Researcher: The target is the regulatory protein RecX from Pseudomonadota, with this sequence: MGLFSWFSANEEVDLFAKTLAQDIAKRYPPSMDTAPEKKISANRLTKILEDAYAKAKRFNQEKALGMYRKAKFGNTFRWELKELGYSKEFIEVATEGLIVHLSRK

The starting minibinder is: SSRIEALLEELARELGPNSSVRLRLNPEPEGDDGLPEYYFIAVIDGFFFADSIRTNDEAELARQMRAAFEKFVAAFERFERERQ

A model of the two together, with the target as the first chain:
Amino acid sequence: MGLFSWFSANEEVDLFAKTLAQDIAKRYPPSMDTAPEKKISANRLTKILEDAYAKAKRFNQEKALGMYRKAKFGNTFRWELKELGYSKEFIEVATEGLIVHLSRK
Amino acid sequence: SSRIEALLEELARELGPNSSVRLRLNPEPEGDDGLPEYYFIAVIDGFFFADSIRTNDEAELARQMRAAFEKFVAAFERFERERQ
Repeated sequence: MGLFSWFSANEEVDLFAKTLAQDIAKRYPPSMDTAPEKKISANRLTKILEDAYAKAKRFNQEKALGMYRKAKFGNTFRWELKELGYSKEFIEVATEGLIVHLSRK
Repeated sequence: SSRIEALLEELARELGPNSSVRLRLNPEPEGDDGLPEYYFIAVIDGFFFADSIRTNDEAELARQMRAAFEKFVAAFERFERERQ
């Protein structure tokens, strides 16, 4: 088990989810979300989210997440976006998109 | 259909306030089988859950919605226990 005996599967999911939210923040800071005069185009925002969802899909493929860990992933991601200061509307849209992408069979 | 809508209302009543249950049709399904794909989406206090359902049969859709609901409840209960 090596170093991974120090991290549960749940902790690994939590770490990745937090990192993913922070990656979004680098390209789309919360100030752009909450200040109308700073908003980017819908097409650019869609690309930023789709790039993040592609990373999430690869992580899921690598770890073979079950239903519980997919939901936990989404919950940790949502919470991190909230801590970063995004609007409720953005958090709901981004989190639903993530969970939906992870649920595809 | 009215049967599926009635089921959604039933499941939503079981969850109570600060919750939602929805069914969304995927506009761009990927399977080779040509079946419609739906997302069963449930939320309690910001805990999001989704499961995909692929079927063209209403009775099977309802059965899988109930199964997804049971998975959601189990996942939420586990999440609540592990938050301690």

Modeller: Every structure and binding effect here is a computer prediction, not a measurement.

Researcher: What does I41R, on the binder's second strand, do?

Modeller: It makes the design far less likely to bind, by the model. I41 lies against target E96 and V100, and with arginine there the complex has no reliable predicted arrangement. Although arginine could in principle pair with E96, the site probably needs a compact hydrophobic group against V100. The starting design remains the reference, the best design so far, on which each variant is built.

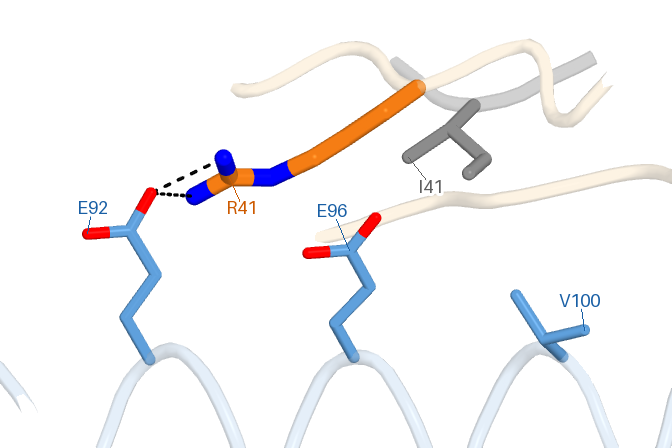
I41R near target E92, E96 and V100, with the old side chain in gray, the new one in orange and target residues in blue. Each close-up shows one of several predicted models, with close polar atoms joined by dashes; a bond that most other predictions lack is treated as absent in the text.

Researcher: And A50N, on the third strand?

Modeller: That variant scores far below the reference and is dropped. A50 sits against target I99, whereas the asparagine version cannot be placed on the target with confidence. A larger, polar amide may lack both room and hydrogen-bond partners there.

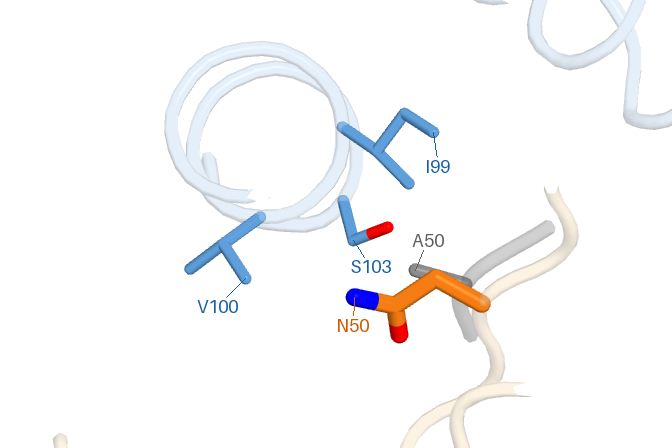
A50N beside target I99, V100 and S103.

Researcher: What about E82D, in the second helix?

Modeller: Computed binding is about the same, so the reference keeps E82. The glutamate hydrogen-bonds to target N10 and Y68 and also rests against Y68. Aspartate, a carbon shorter, keeps only the hydrogen bond to Y68, which suggests that the extra reach matters little in this design.

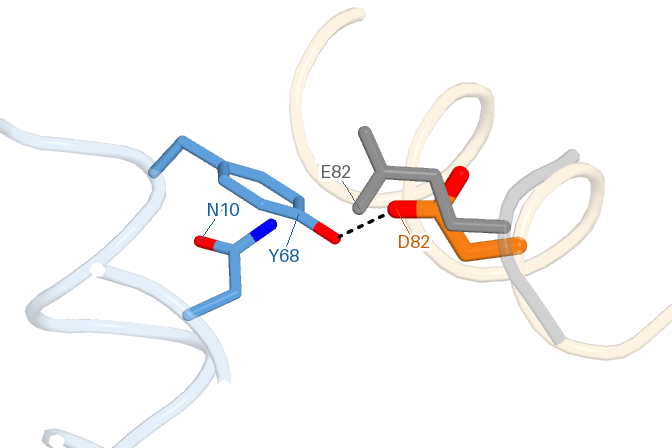
E82D with target N10 and Y68.

Researcher: How does A75L fare, in the same helix?

Modeller: It scores level with the reference and is not kept. Alanine touches target Y68, and leucine reaches M67 as well. Elsewhere, binder S52 loses its hydrogen bond to the target S103 backbone, binder E82 loses its bond to target N10, and binder R78 is no longer near the like-charged target R69. The gains and losses may cancel.

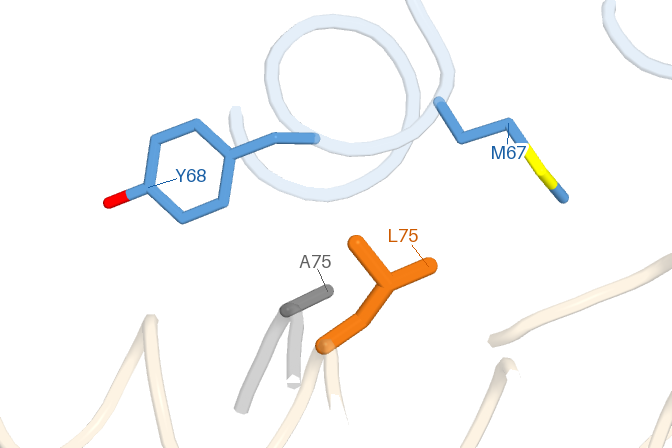
A75L next to target M67 and Y68.

Researcher: What happens with the charge reversal K71E, also in the second helix?

Modeller: It is predicted to strengthen binding, and this variant becomes the reference. The lysine lies against target M67, while the glutamate hardly reaches it, so the contacts don't explain the gain. One possibility is that a negative charge is better suited to the neighborhood of a target helix carrying R69, K70 and K72.

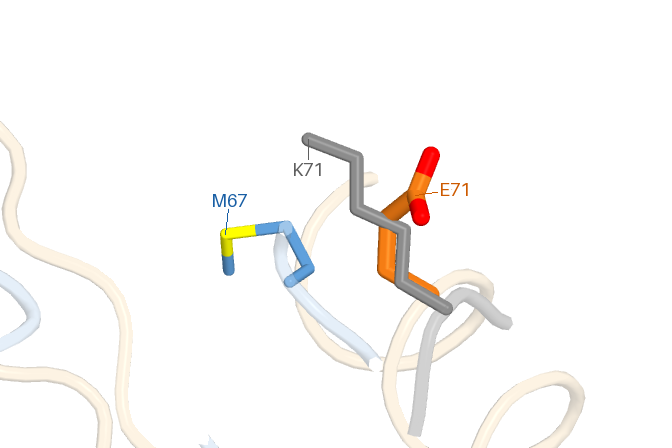
K71E beside target M67.

Researcher: Suppose N26Q, in a binder loop, comes together with A50S.

Modeller: Computed binding goes down, and neither mutation is kept. Binder residue 26 only shifts from grazing target R104 to grazing E96. S50 holds the contacts that alanine now has with target I99 and V100 and adds a hydrogen bond to S103. However, the salt bridges from binder R22 to target E96 and from binder E30 to target R104 disappear. Those losses may outweigh the new bond, but the blame can't be assigned to either mutation alone.

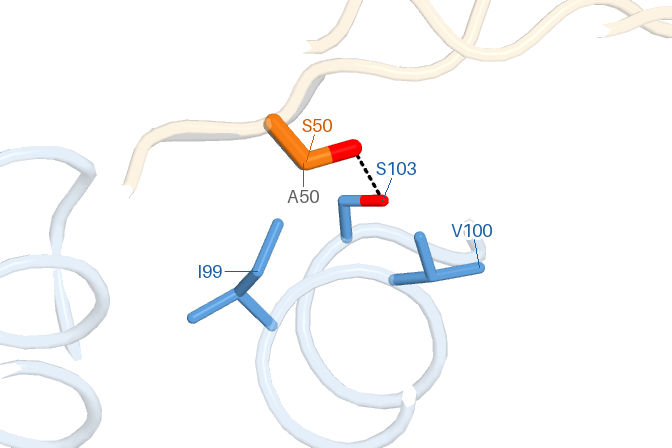
A50S among target I99, V100 and S103.

Researcher: What do R78I and F79R do together in the binder's second helix?

Modeller: They give a better predicted binder, which becomes the reference. I78 stays against target Y68, as the arginine did, without putting a positive charge near target R69. Residue 79 moves from target N75 to Y68. Elsewhere, the binder G46 backbone gains a hydrogen bond to the target's own R78, and binder F49 and F72 meet target A71 and M67, respectively. Binder D51 no longer rests on target M67, nor binder E82 on target Y68. Relief of charge repulsion is a plausible cause, though neither mutation is isolated here.

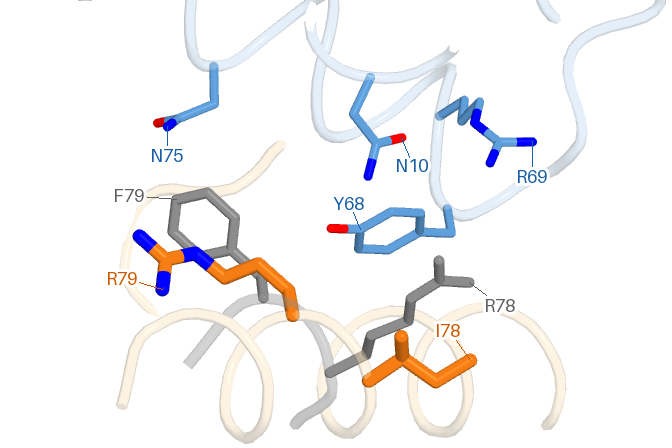
R78I and F79R with target N10, Y68, R69 and N75.

Researcher: And S52A, on the third strand?

Modeller: Predicted binding hardly moves, and S52 stays. Alanine gives up the side-chain hydrogen bond to the backbone of target S103 but preserves the bond from its own backbone to target K105. The hydroxyl therefore seems dispensable.

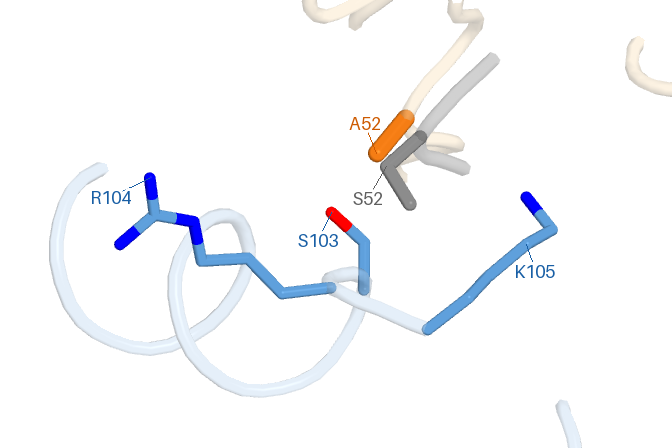
S52A alongside target S103, R104 and K105.

Researcher: What is the effect of F72L, in the second helix?

Modeller: It is predicted to weaken binding greatly, so F72 is retained. The phenylalanine ring presses on target M67, which leucine only brushes. Binder E71 picks up contact with M67, and binder E82 settles against target Y68, but that doesn't compensate. Methionine fits well against aromatic rings, and leucine probably lacks the reach and flat face to take over.

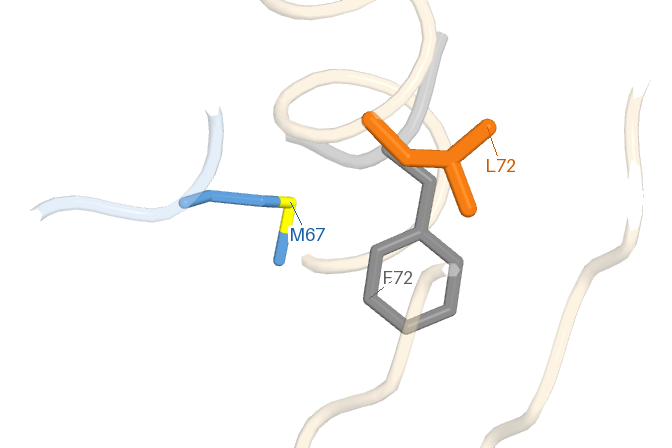
F72L next to target M67.

Researcher: How does E82D do on the current reference?

Modeller: Here it scores far below the reference and is discarded. Both glutamate and aspartate hydrogen-bond to target Y68, so the local contact doesn't explain the drop. The losses lie elsewhere: binder F49, F72 and R79 come away from target A71, M67 and Y68, respectively. Those contacts appeared with R78I and F79R, which may be why a mutation that made no difference in the starting design is costly now.

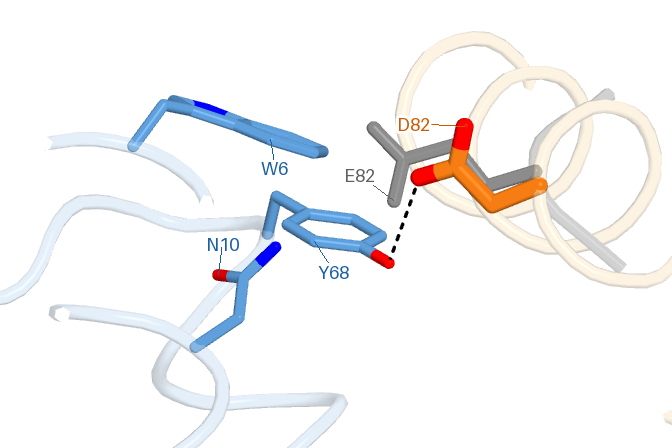
E82D near target W6, N10 and Y68.

Researcher: What about R24H, on the first strand?

Modeller: Computed binding falls sharply, and R24 stays. Arginine forms a salt bridge with target E96, while histidine, shorter and mostly uncharged, finds no lasting partner. Binder E30 stops leaning on target R104, binder E37 loses its salt bridge to that residue, and binder F48 leaves target T95. A new hydrogen bond from the F48 backbone to target N75 and closer contact between binder E82 and target Y68 don't make up for this. The position appears to need a long, positive side chain.

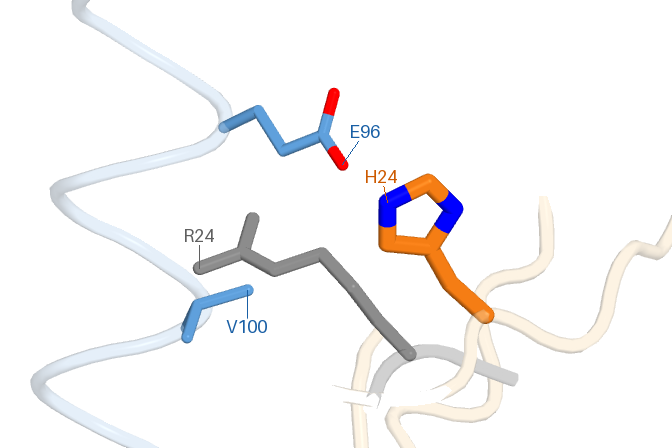
R24H with target E96 and V100.

Researcher: How does A50V turn out?

Modeller: By the model, it is much less likely to bind, and the reference is unchanged. Alanine nestles against target I99 and V100, but valine yields no dependable model of the complex. Since valine is hydrophobic and usually comfortable in a strand, its bulk is the likely problem.

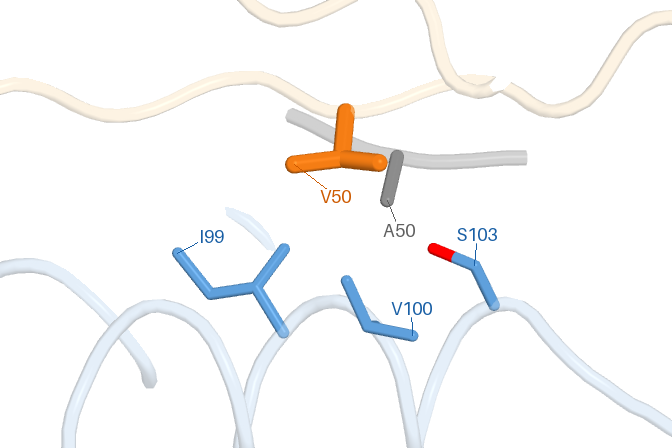
A50V beside target I99, V100 and S103.

Researcher: And A50Q?

Modeller: It is a far poorer predicted binder, so A50 remains. In place of alanine's fit against target I99 and V100, there is again no trustworthy binding arrangement. Asparagine, valine and glutamine differ in polarity and flexibility but are all larger than alanine, which points to a tight space between the binder strand and the target helix.

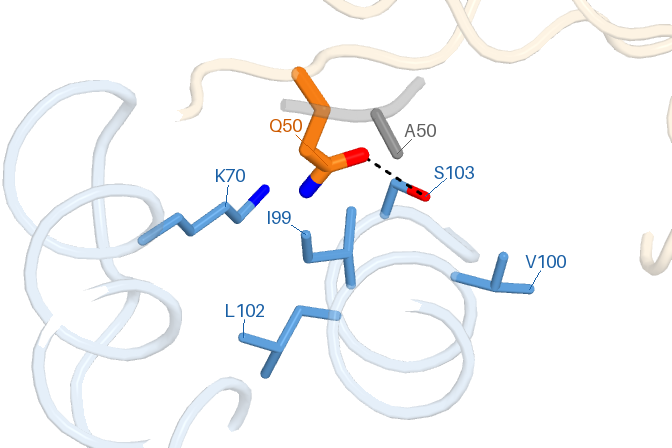
A50Q among target K70, I99, V100, L102 and S103.

Researcher: What does E30D do, in a binder loop?

Modeller: It leaves computed binding essentially unchanged and is not adopted. Glutamate both lies along target R104 and forms a salt bridge with it, while aspartate keeps just the bridge. The charge pair alone seems sufficient.

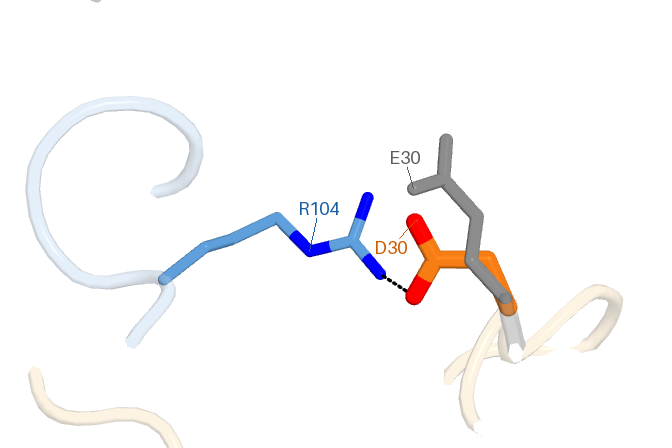
E30D next to target R104.

Researcher: What comes of E82M, back in the second helix?

Modeller: The variant is about as likely to bind as the reference, by the model, so E82 stays. Methionine exchanges the hydrogen bond to target Y68 for a nonpolar contact with target W6. That hydrogen bond thus looks replaceable. Methionine is close to glutamate in length, so reach may matter more than charge in this reference, although the starting design tolerates the shorter aspartate.

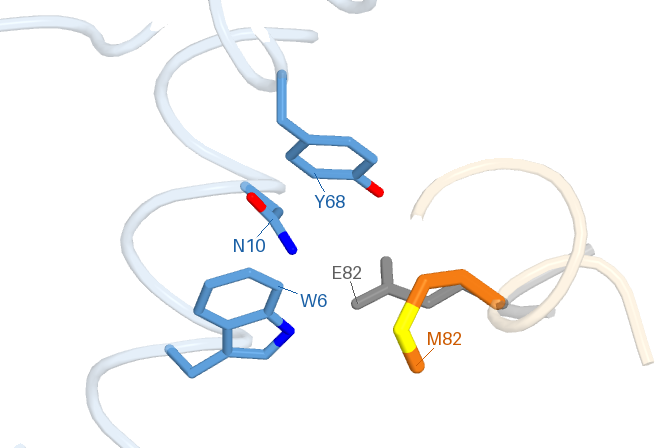
E82M with target W6, N10 and Y68.

Researcher: How about F48R, on the third strand?

Modeller: Computed binding goes up, making this variant the reference. The phenylalanine lies across target R78, T95, E96 and I99. Arginine still rests against E96 and I99 and adds a salt bridge to E96, while binder S52 loses its hydrogen bond to the target S103 backbone. Arginine probably suits this mixed surface because its hydrocarbon stem can cover I99 while its charged tip meets the acid.

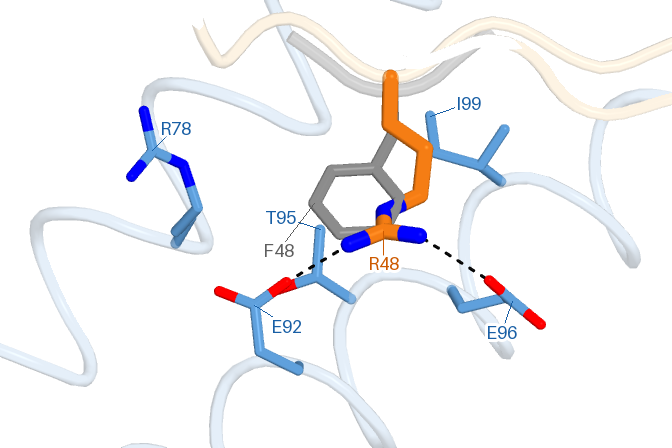
F48R near target R78, E92, T95, E96 and I99.

Researcher: And R79L, in the second helix?

Modeller: It scores above the reference and takes its place. Leucine keeps the arginine's contact with target Y68 and also lies against K72. A neutral, hydrophobic side chain plausibly fits the tyrosine ring and the lysine's stem without bringing positive charge to an already basic patch.

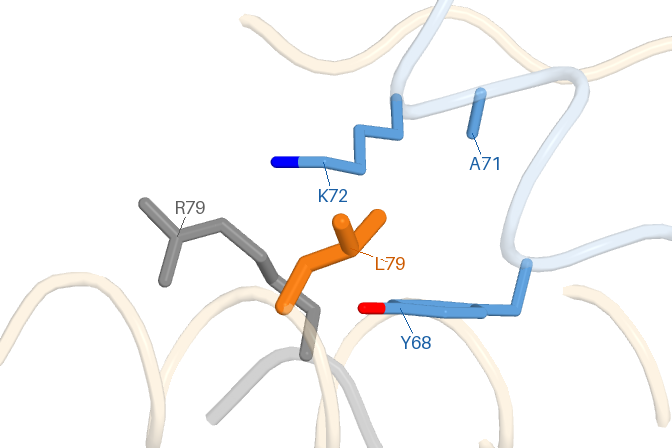
R79L beside target Y68, A71 and K72.

Researcher: What happens with the loop mutation E30Y?

Modeller: There is no clear change in predicted binding, and E30 is kept. Tyrosine still lies along target R104 but cannot form the salt bridge. Taken with E30D, this suggests that either charge pairing or surface contact will do at this position.

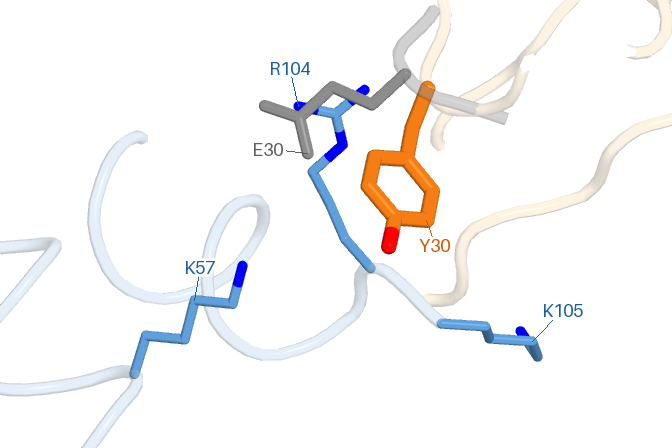
E30Y with target K57, R104 and K105.

Researcher: What does F47Y do, on the third strand?

Modeller: It scores about the same as the reference, which keeps F47. Either ring rests on target N75, and the added hydroxyl finds no new partner on the target, so the ring seems to be the part that matters.

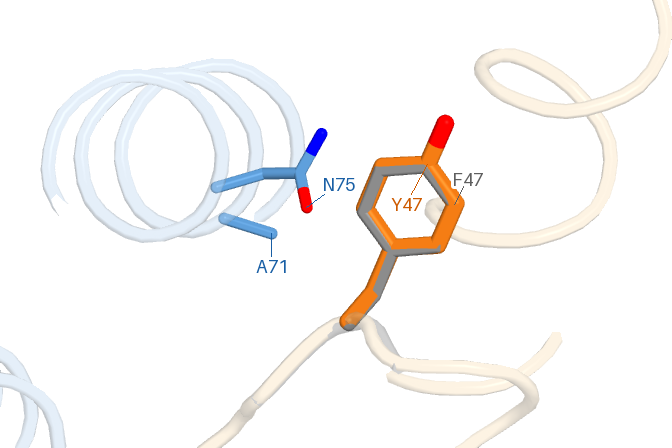
F47Y near target A71 and N75.

Researcher: Which design is the best overall?

Modeller: The one carrying F48R, K71E, R78I and F79L relative to the start, with position 79 reaching leucine by way of arginine. It is a far better predicted binder than the starting design, and its interface is modelled with confidence.

Its sequence is: SSRIEALLEELARELGPNSSVRLRLNPEPEGDDGLPEYYFIAVIDGFRFADSIRTNDEAELARQMRAAFEEFVAAFEILERERQ

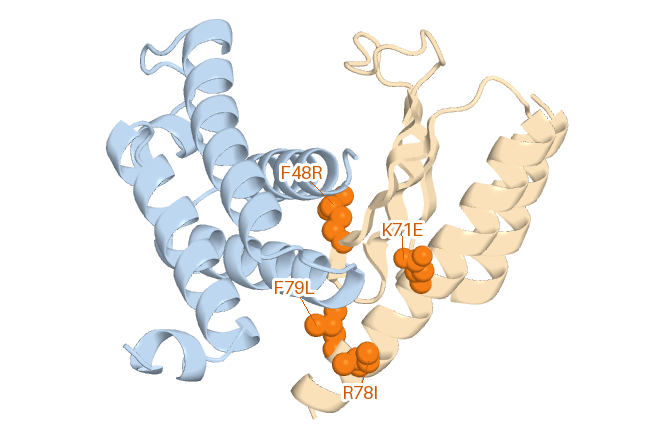
The whole final complex, with the target in pale blue, the binder in pale orange and the side chains that differ from the start as orange spheres.

Researcher: So what does this target want from a binder?

Modeller: Facing the target's acidic E92 and E96, the predictions favor long, positive side chains. In the final design, binder R22, R24 and R48 all pair with E96, and R48 reaches E92 too. Beside them, target I99 and V100 call for a close nonpolar fit, supplied by isoleucine at binder position 41 and a small alanine at 50.

Along the target helix bearing M67, Y68, A71, K72 and N75, the predictions favor aromatic and hydrophobic groups: binder F47, F49, F72, A75, I78 and L79. The ring of F72 against target M67 looks especially important. At the edges, binder E30, E37 and Y39 meet target R104, and binder D51 pairs with target K105. Binder positions 30, 47, 52 and 75 accept the substitutions tried with little predicted effect, and 82 takes glutamate or methionine.

The predictions argue against enlarging binder A50, putting arginine at 41, replacing R24 with histidine or F72 with leucine, and shortening E82 once the second helix has been remodelled. They also suggest keeping positive charge off binder positions 71, 78 and 79, near the target's basic helix, and placing it where it can reach target E96.